The target was a spore coat protein, or possibly one domain of it, and the binder was a nanobody of 113 residues. The site lay on the target's helices, a surface that mixes alanines and leucines with charged and polar side chains.

Target sequence: MQSTNMQPLSGKELEYIVDSISNEELLLKQCAATAASIQHPAIQQACLQLARTHEHHLNLLSNALQQHQQLAPMQPQQ

Starting nanobody: DVQLVESGGGLVQPGGSLRLSCAASESISNFTLMAWYRQGPGEQRELVAVILSDDSTAYADSVKGRFTISRDNAKNMVYLLMSNLRPEDTAVYYCNRGSNGPWGQGTQVTVSS

Predicted starting complex, target first:
């Protein structure tokens, strides 16, 4: 497998990414549920926009994690 | 920039069922929020259902238990299965990505005896 010019992630950085993914998933689902329960259209739209923002963050974090997994050699600590 | 076209509306009796379709011009797989809205006569457009990229869903209280939103990523389709329809479900139904526009033509659902 061919490596890229991307720096390997430390164990601490990996942990931050995994934790951030978990937080973004929770917020995404809470925003969607809140939007469905709100009657006011402008507030509902704001909640949906927040949900889309969290989805975008999930994409960025997941892509970063995937690129790290593809480029990293076998971890010494398996 | 995604074009969304609604279809499947019609005239149905109370208690009936109908499935609406939303065809997308581009891929709707992974990481795309999709939603159904409706606008009844003289009413403001209201959110009906939301589906997330992991197929998690959320519904307005007025339709919970009667409507089911779903998606088929291979066909770039989002669906709204409506059952036990009531006259107050009469509306033009729209799909979009949970934004306040742009809106398509929608598809008319009329529930009357």
């Amino acid at each position: 497998m061919q490596s890229t010019n991307m720096q390997p992630l430390s164990g601490k950085e990996l942990e931050y990414i995994v934790d951030s993914i978990s937080n973004e998933e929770l917020l995404l689902k809470q925003c969607a549920a809140t939007a469905a329960s709100i009657q006011h259209p402008a507030i509902q739209q704001a909640c949906l926009q927040l949900a889309r923002t969290h989805e975008h963050h999930l994409n960025l974090l997941s892509n970063a994690l995937q690129q790290h997994q593809q480029l990293a050699p076998m971890q010494p600590q398996q | 920039d995604v074009q969304l076209v609604e279809s499947g509306g019609g005239l149905v009796q109370p208690g009936g069922s109908l499935r609406l379709s939303c065809a997308a011009s581009e891929s709707i797989s992974n990481f795309t929020l999709m939603a159904w809205y409706r606008q009844g006569p003289g009413e403001q457009r209201e959110l009906v259902a939301v589906i997330l990229s992991d197929d998690s869903t959320a519904y307005a209280d007025s339709v919970k238990g009667r409507f089911t939103i779903s998606r088929d990523n291979a066909k770039n389709m989002v669906y709204l299965l409506m059952s036990n329809l009531r006259p107050e479900d009469t509306a033009v139904y729209y799909c979009n990505r949970g934004s306040n526009g742009p809106w398509g033509q929608g598809t008319q659902v009329t529930v009357s005896s």

All structures and binding effects described here were predicted by computation, and none was measured. Residues are numbered sequentially along each chain, not by an antibody scheme. In each round, a script made one or more swaps in the best nanobody so far, called the reference. The first reference was the starting sequence, which could not be placed on the target with confidence.

Round 1 made the swap N100T in CDR3, the nanobody's third binding loop, where the asparagine had no reliable contacts to describe. The variant ranked worse than the reference. It also lacked a dependable pose, so contacts could not explain why a short, branched threonine did less well.

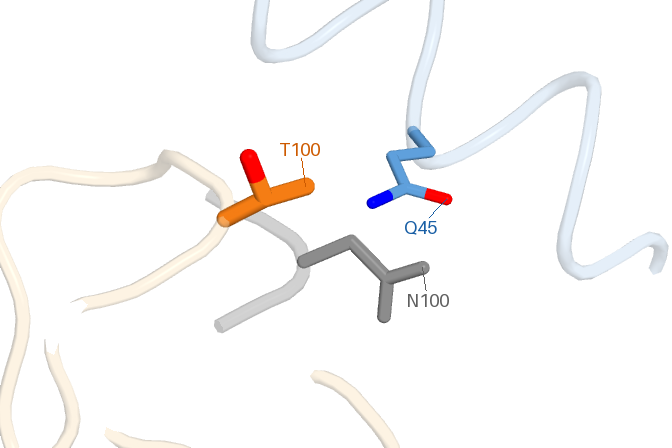
N100T beside target Q45, with the old side chain in gray, the new one in orange and the target's residues in blue. The close-ups each come from a single predicted structure, whose polar contacts are dashed; the discussion ignores those that don't recur across predictions.

Round 2 combined F31M in CDR1 with S53P and Y59H in CDR2, none of which had an identifiable partner on the target. The result scored about level with the reference and was not kept. Its placement remained uncertain, and the swaps may have been individually neutral or may have offset one another.

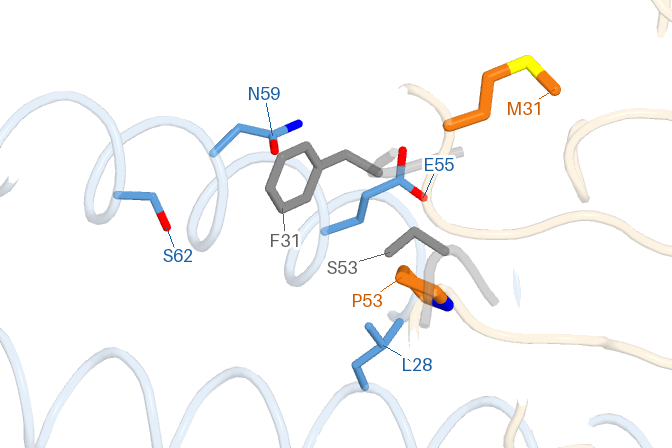
F31M and S53P, with target L28, E55, N59 and S62.

Round 3 tried A58Y in CDR2, replacing an alanine whose position relative to the target was still unknown. This was predicted to strengthen binding greatly, and the variant became the reference. The nanobody now had a credible pose, with Y58 lying against target A32 and A33. Alanines leave a low, nonpolar patch on a helix, and a tyrosine can probably reach and cover such a patch much better than another alanine can.

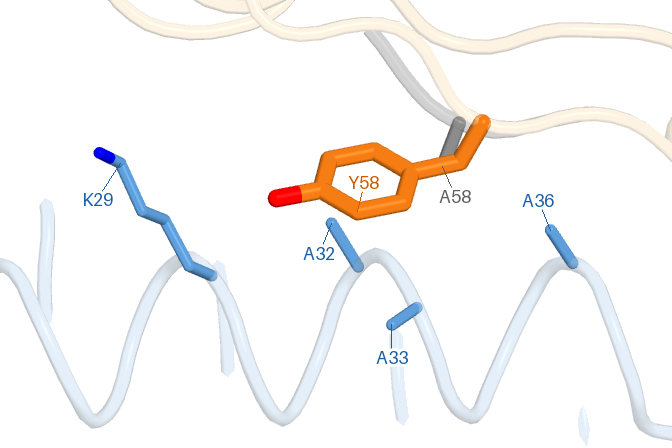
A58Y, with target K29, A32, A33 and A36.

Next door, round 4 made Y59V at a tyrosine that only grazed target A36. The variant scored below the reference. Valine made the same glancing contact, so the interface offered no clear explanation. The tyrosine may have helped support the nanobody's own structure around CDR2.

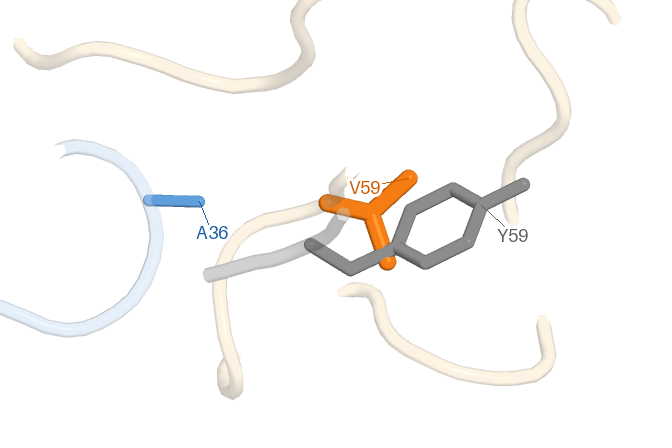
Y59V, with target A36.

Round 5 changed all three loops with T32R, Y59F and G98L. In the reference, T32 rested against target E55 and formed a backbone hydrogen bond with it, Y59 brushed target A36, and G98 made a backbone hydrogen bond to target Q45. The combination was computed to be unfavorable. No trustworthy pose remained. A leucine might crowd a spot where glycine had let the backbone come close, but the loss could not be assigned to any one swap.

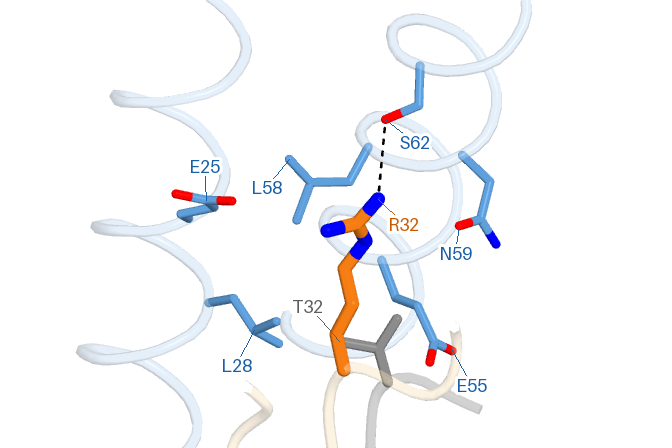
T32R, with target E25, L28, E55, L58, N59 and S62.

In round 6, T32Y alone replaced the threonine that sat against target E55. It ranked far worse, and the nanobody could no longer be placed reliably. A backbone hydrogen bond does not require any particular side chain, but it does require a close approach, which a broad, rigid ring may have prevented.

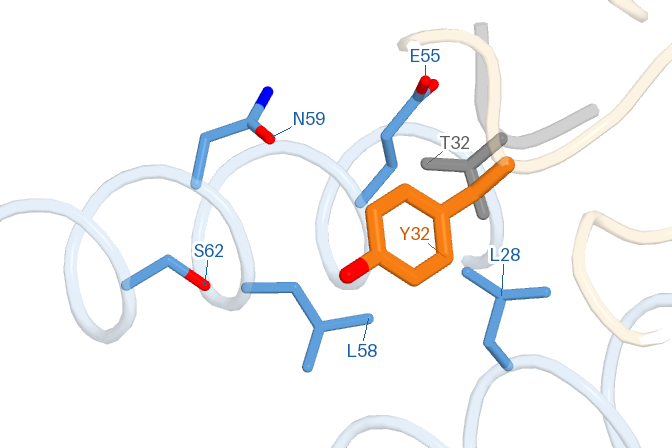
T32Y, with target L28, E55, L58, N59 and S62.

Round 7 brought together N30G, Y58D and N100Y. The nanobody's N30 had no consistent partner, while Y58 covered target A32 and A33 and N100 leaned on target Q45. These swaps were predicted to impair binding. D58 and Y100 touched the same target residues as their predecessors, and G30 stayed unengaged. However, target Q45 lost its hydrogen bonds to the nanobody's Y37 and the backbone of G98. That may have contributed to the decline, though it was unclear which swap caused it.

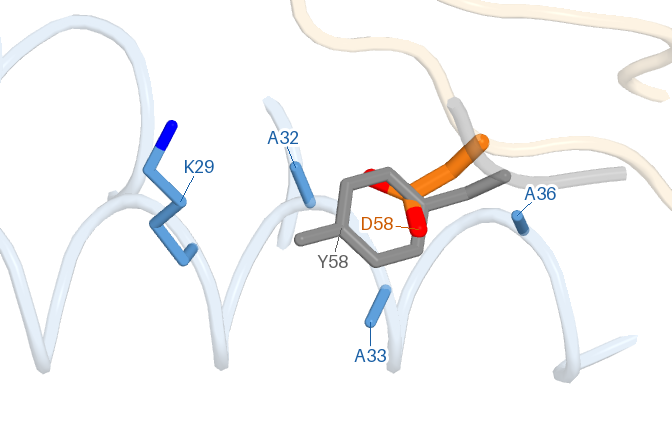
Y58D, with target K29, A32, A33 and A36.

Round 8 tested T32I, R97Y and N100L. The old residues met the target at E55, R52 (only lightly) and Q45, respectively. The variant scored far below the reference and had no well-defined pose. Each swap put a more hydrophobic side chain near a polar or charged part of the target, a plausible mismatch, although their separate effects were unknown.

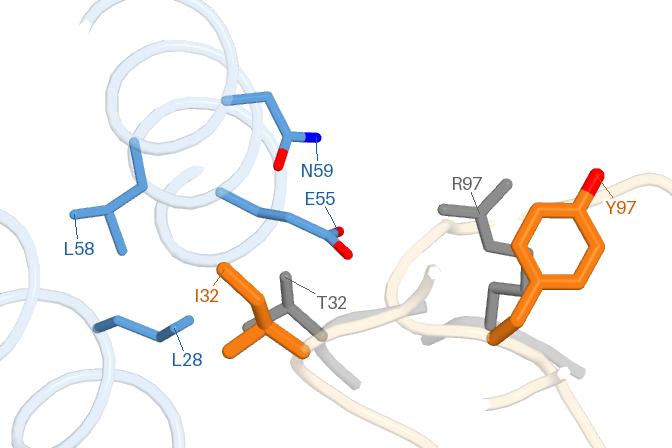
T32I and R97Y, with target L28, E55, L58 and N59.

Round 9 made Y58F, removing the hydroxyl from the ring that lay on target A32 and A33. Binding was predicted to weaken sharply, and confidence in the pose disappeared. An aromatic ring alone was therefore not enough. The polar tip may have suited the edge of the patch, which would fit the survival of the pose with aspartate in round 7. Still, no hydrogen bond from Y58 to the target had been identified, so the contacts left the size of the loss unexplained.

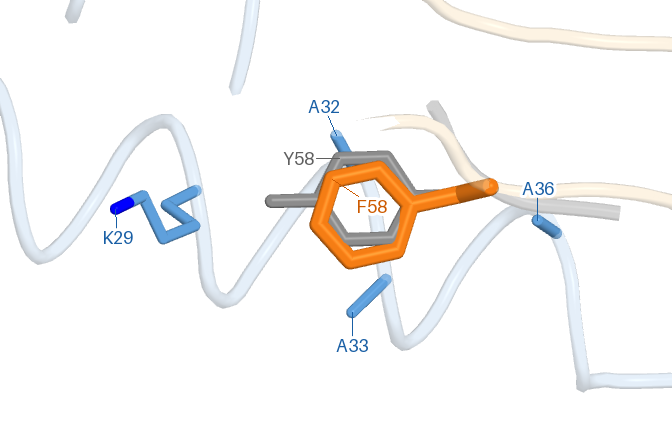
Y58F, with target K29, A32, A33 and A36.

Round 10 introduced N100D at the asparagine resting on target Q45. The variant ranked better and became the reference, now carrying A58Y and N100D. Aspartate kept the contact with Q45, as might be expected from its similar shape. The gain may have come from the added negative charge, but glutamine is neutral and no new salt bridge appeared to confirm that idea.

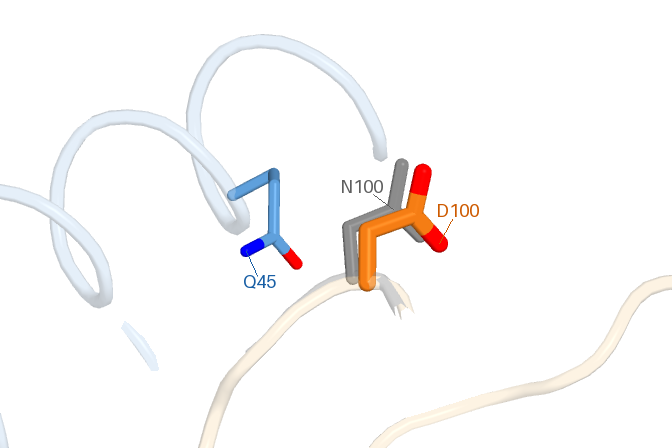
N100D, with target Q45.

Round 11 placed an aspartate in CDR2 through S53D, at a serine with no lasting contact with the target. The swap was computed to be unfavorable. D53 found no partner either, although elsewhere the nanobody's R97 settled against target R52 and formed a salt bridge with target E55. These changes did not readily explain the decline, and they showed that a new salt bridge need not mean a better design.

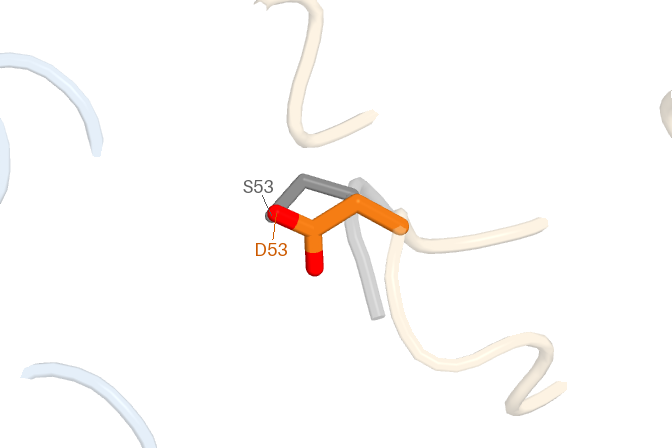
S53D, with no target residue near enough to be drawn.

Round 12 combined T32Y, Y58A and D100Y. In the current reference, T32 had its backbone hydrogen bond to target E55, Y58 lay against target K29 as well as A32 and A33, and D100 touched target Q45. The trio ranked far worse, leaving no reliable pose. T32Y had already done badly alone, and the other two swaps removed both earlier gains, so several causes were plausible.

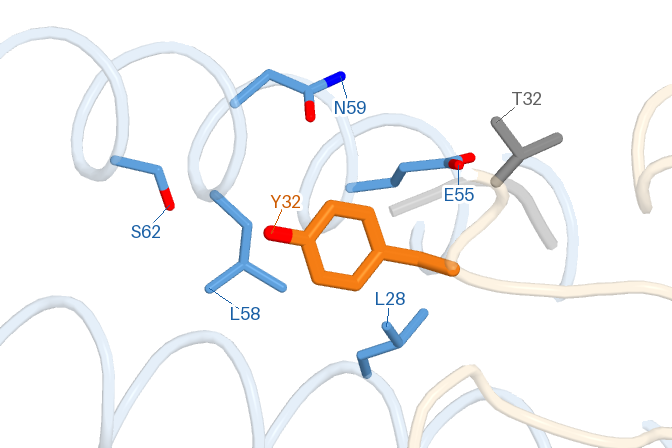
T32Y, with target L28, E55, L58, N59 and S62.

Round 13 made L52K in CDR2, where the leucine nestled against target L28, K29 and A32. This was predicted to impair binding severely, and the placement became uncertain. Lysine probably fitted poorly because it brought a charge into a nonpolar contact, and a positive one next to the target's own K29.

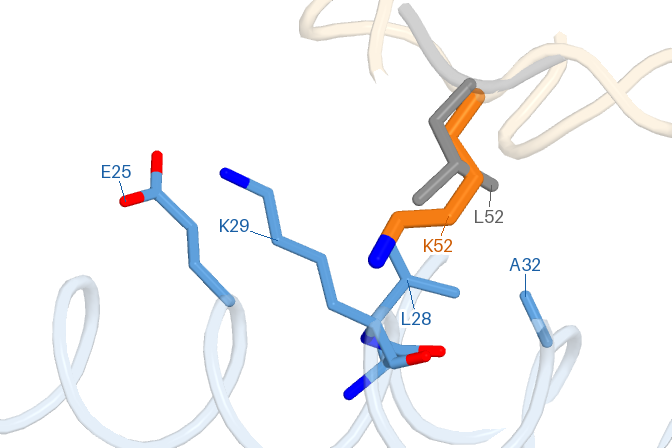
L52K, with the variant laid onto the earlier design's pose beside target E25, L28, K29 and A32.

In round 14, D100H replaced the aspartate that touched target Q45. The variant scored far below the reference. Histidine still reached Q45, so the contact alone did not account for the drop. Since aspartate had also outranked asparagine, a reasonable inference was that this position preferred a compact, negatively charged side chain.

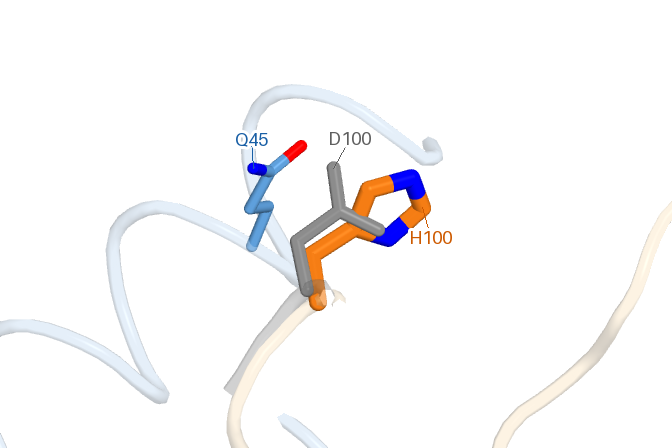
D100H, with target Q45.

Round 15 tried Y58V at the tyrosine spanning target K29, A32 and A33. It was computed to be strongly unfavorable, with no convincing pose. Valine is nonpolar, but it is short and lacks a polar tip, so it probably could not cover the helix as tyrosine did.

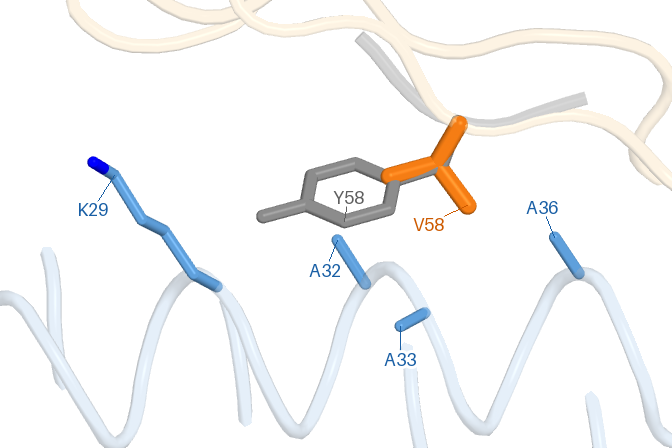
Y58V, with target K29, A32, A33 and A36.

Round 16 made Y58A by itself, exchanging that same tyrosine for the starting residue. The variant ranked far worse and again could not be positioned with confidence. This mirrored round 3 and suggested that the nanobody's D100 could not hold the interface together without Y58.

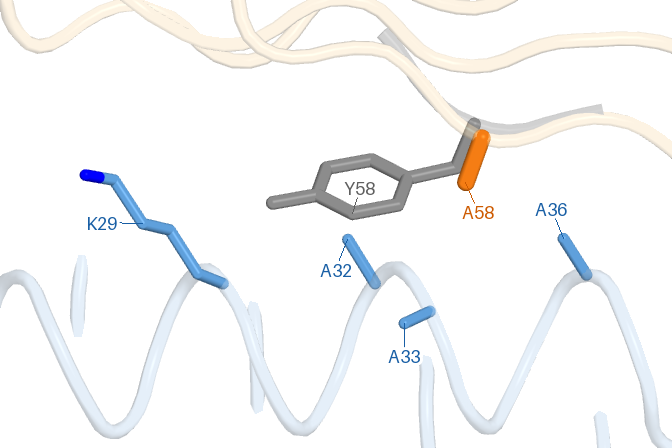
Y58A, with target K29, A32, A33 and A36.

Round 17 put L52M at the leucine lying against target L28, K29 and A32. The swap was predicted to weaken binding greatly, and no dependable pose emerged. Methionine is uncharged and hydrophobic, so charge could not be the whole story at this position. Both it and lysine are unbranched and flexible, which suggested that leucine's compact, branched shape mattered.

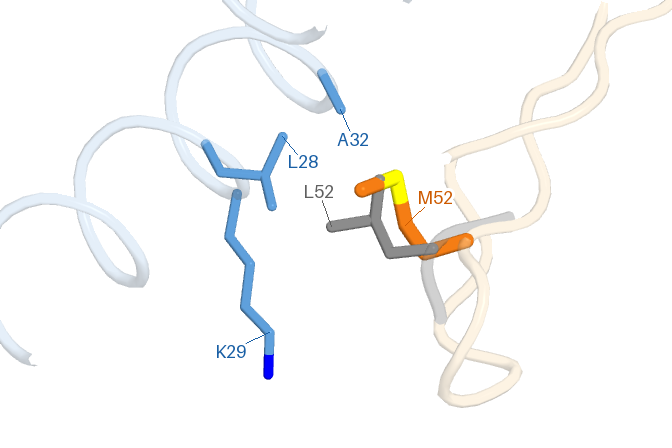
L52M, with target L28, K29 and A32.

Round 18 combined F31I, T32R and S53D. Beforehand, F31 skimmed target E55, T32 made a backbone hydrogen bond to it, and S53 had no regular partner. The combination was predicted to improve binding and became the reference. I31 still only grazed E55, and D53 remained unengaged. R32 kept the backbone bond, lay against target L28, E55 and L58, and added a hydrogen bond to target N59. Elsewhere, the nanobody's R97 gained a salt bridge with target E55 but lost its backbone hydrogen bond to target R52, and the nanobody's L47 lost contact with target L48.

Arginine's flexible stem and polar tip offered a plausible fit to this mixed surface, where a rigid tyrosine had fared poorly. Yet it could not be given sole credit. T32R had also been part of the losing combination in round 5, S53D alone had ranked worse, and F31I was never tested separately.

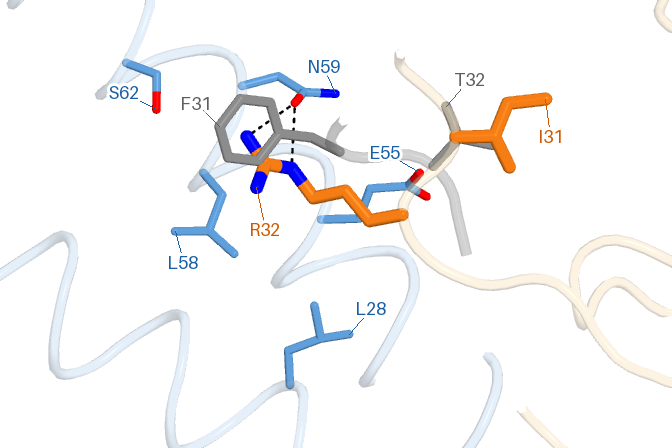
T32R and F31I, with target L28, E55, L58, N59 and S62.

The design from round 18 was the best overall, carrying F31I, T32R, S53D, A58Y and N100D. It ranked far better than the start, and its interface was predicted with moderate confidence.

Final nanobody: DVQLVESGGGLVQPGGSLRLSCAASESISNIRLMAWYRQGPGEQRELVAVILDDDSTYYADSVKGRFTISRDNAKNMVYLLMSNLRPEDTAVYYCNRGSDGPWGQGTQVTVSS

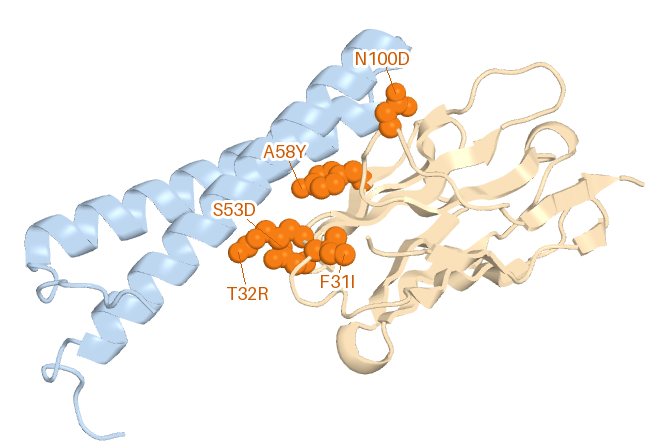
The whole final complex, with the target in pale blue, the nanobody in pale orange and the side chains that differ from the start as orange spheres.

The predictions favored, above all, a close fit between CDR2 and the target helix running from L28 to A36. They called for tyrosine at nanobody position 58, over target A32 and A33, and leucine at position 52, against target L28, K29 and A32. In the final model, the nanobody's D54 added a salt bridge to target K29, and its framework residue L47 rested on target A35, A36 and Q44, although neither position was varied.

Around that core, the predictions favored polar and charged side chains. Aspartate was the best residue tried at nanobody position 100, near target Q45. Arginine at position 32, accompanied by I31 and D53, reached across the target's leucines to its N59. The nanobody's R97 paired with target E55 but also sat near the like charge of target R52, so its net value remained uncertain.

The swaps to avoid, by these predictions, were phenylalanine, valine or alanine at nanobody position 58, lysine or methionine at 52, tyrosine at 32 and histidine at 100. Valine at 59, threonine at 100 and S53D on its own carried smaller penalties. At positions 52 and 58, even close chemical relatives fell far short, and the modelled interface favored keeping leucine and tyrosine exactly.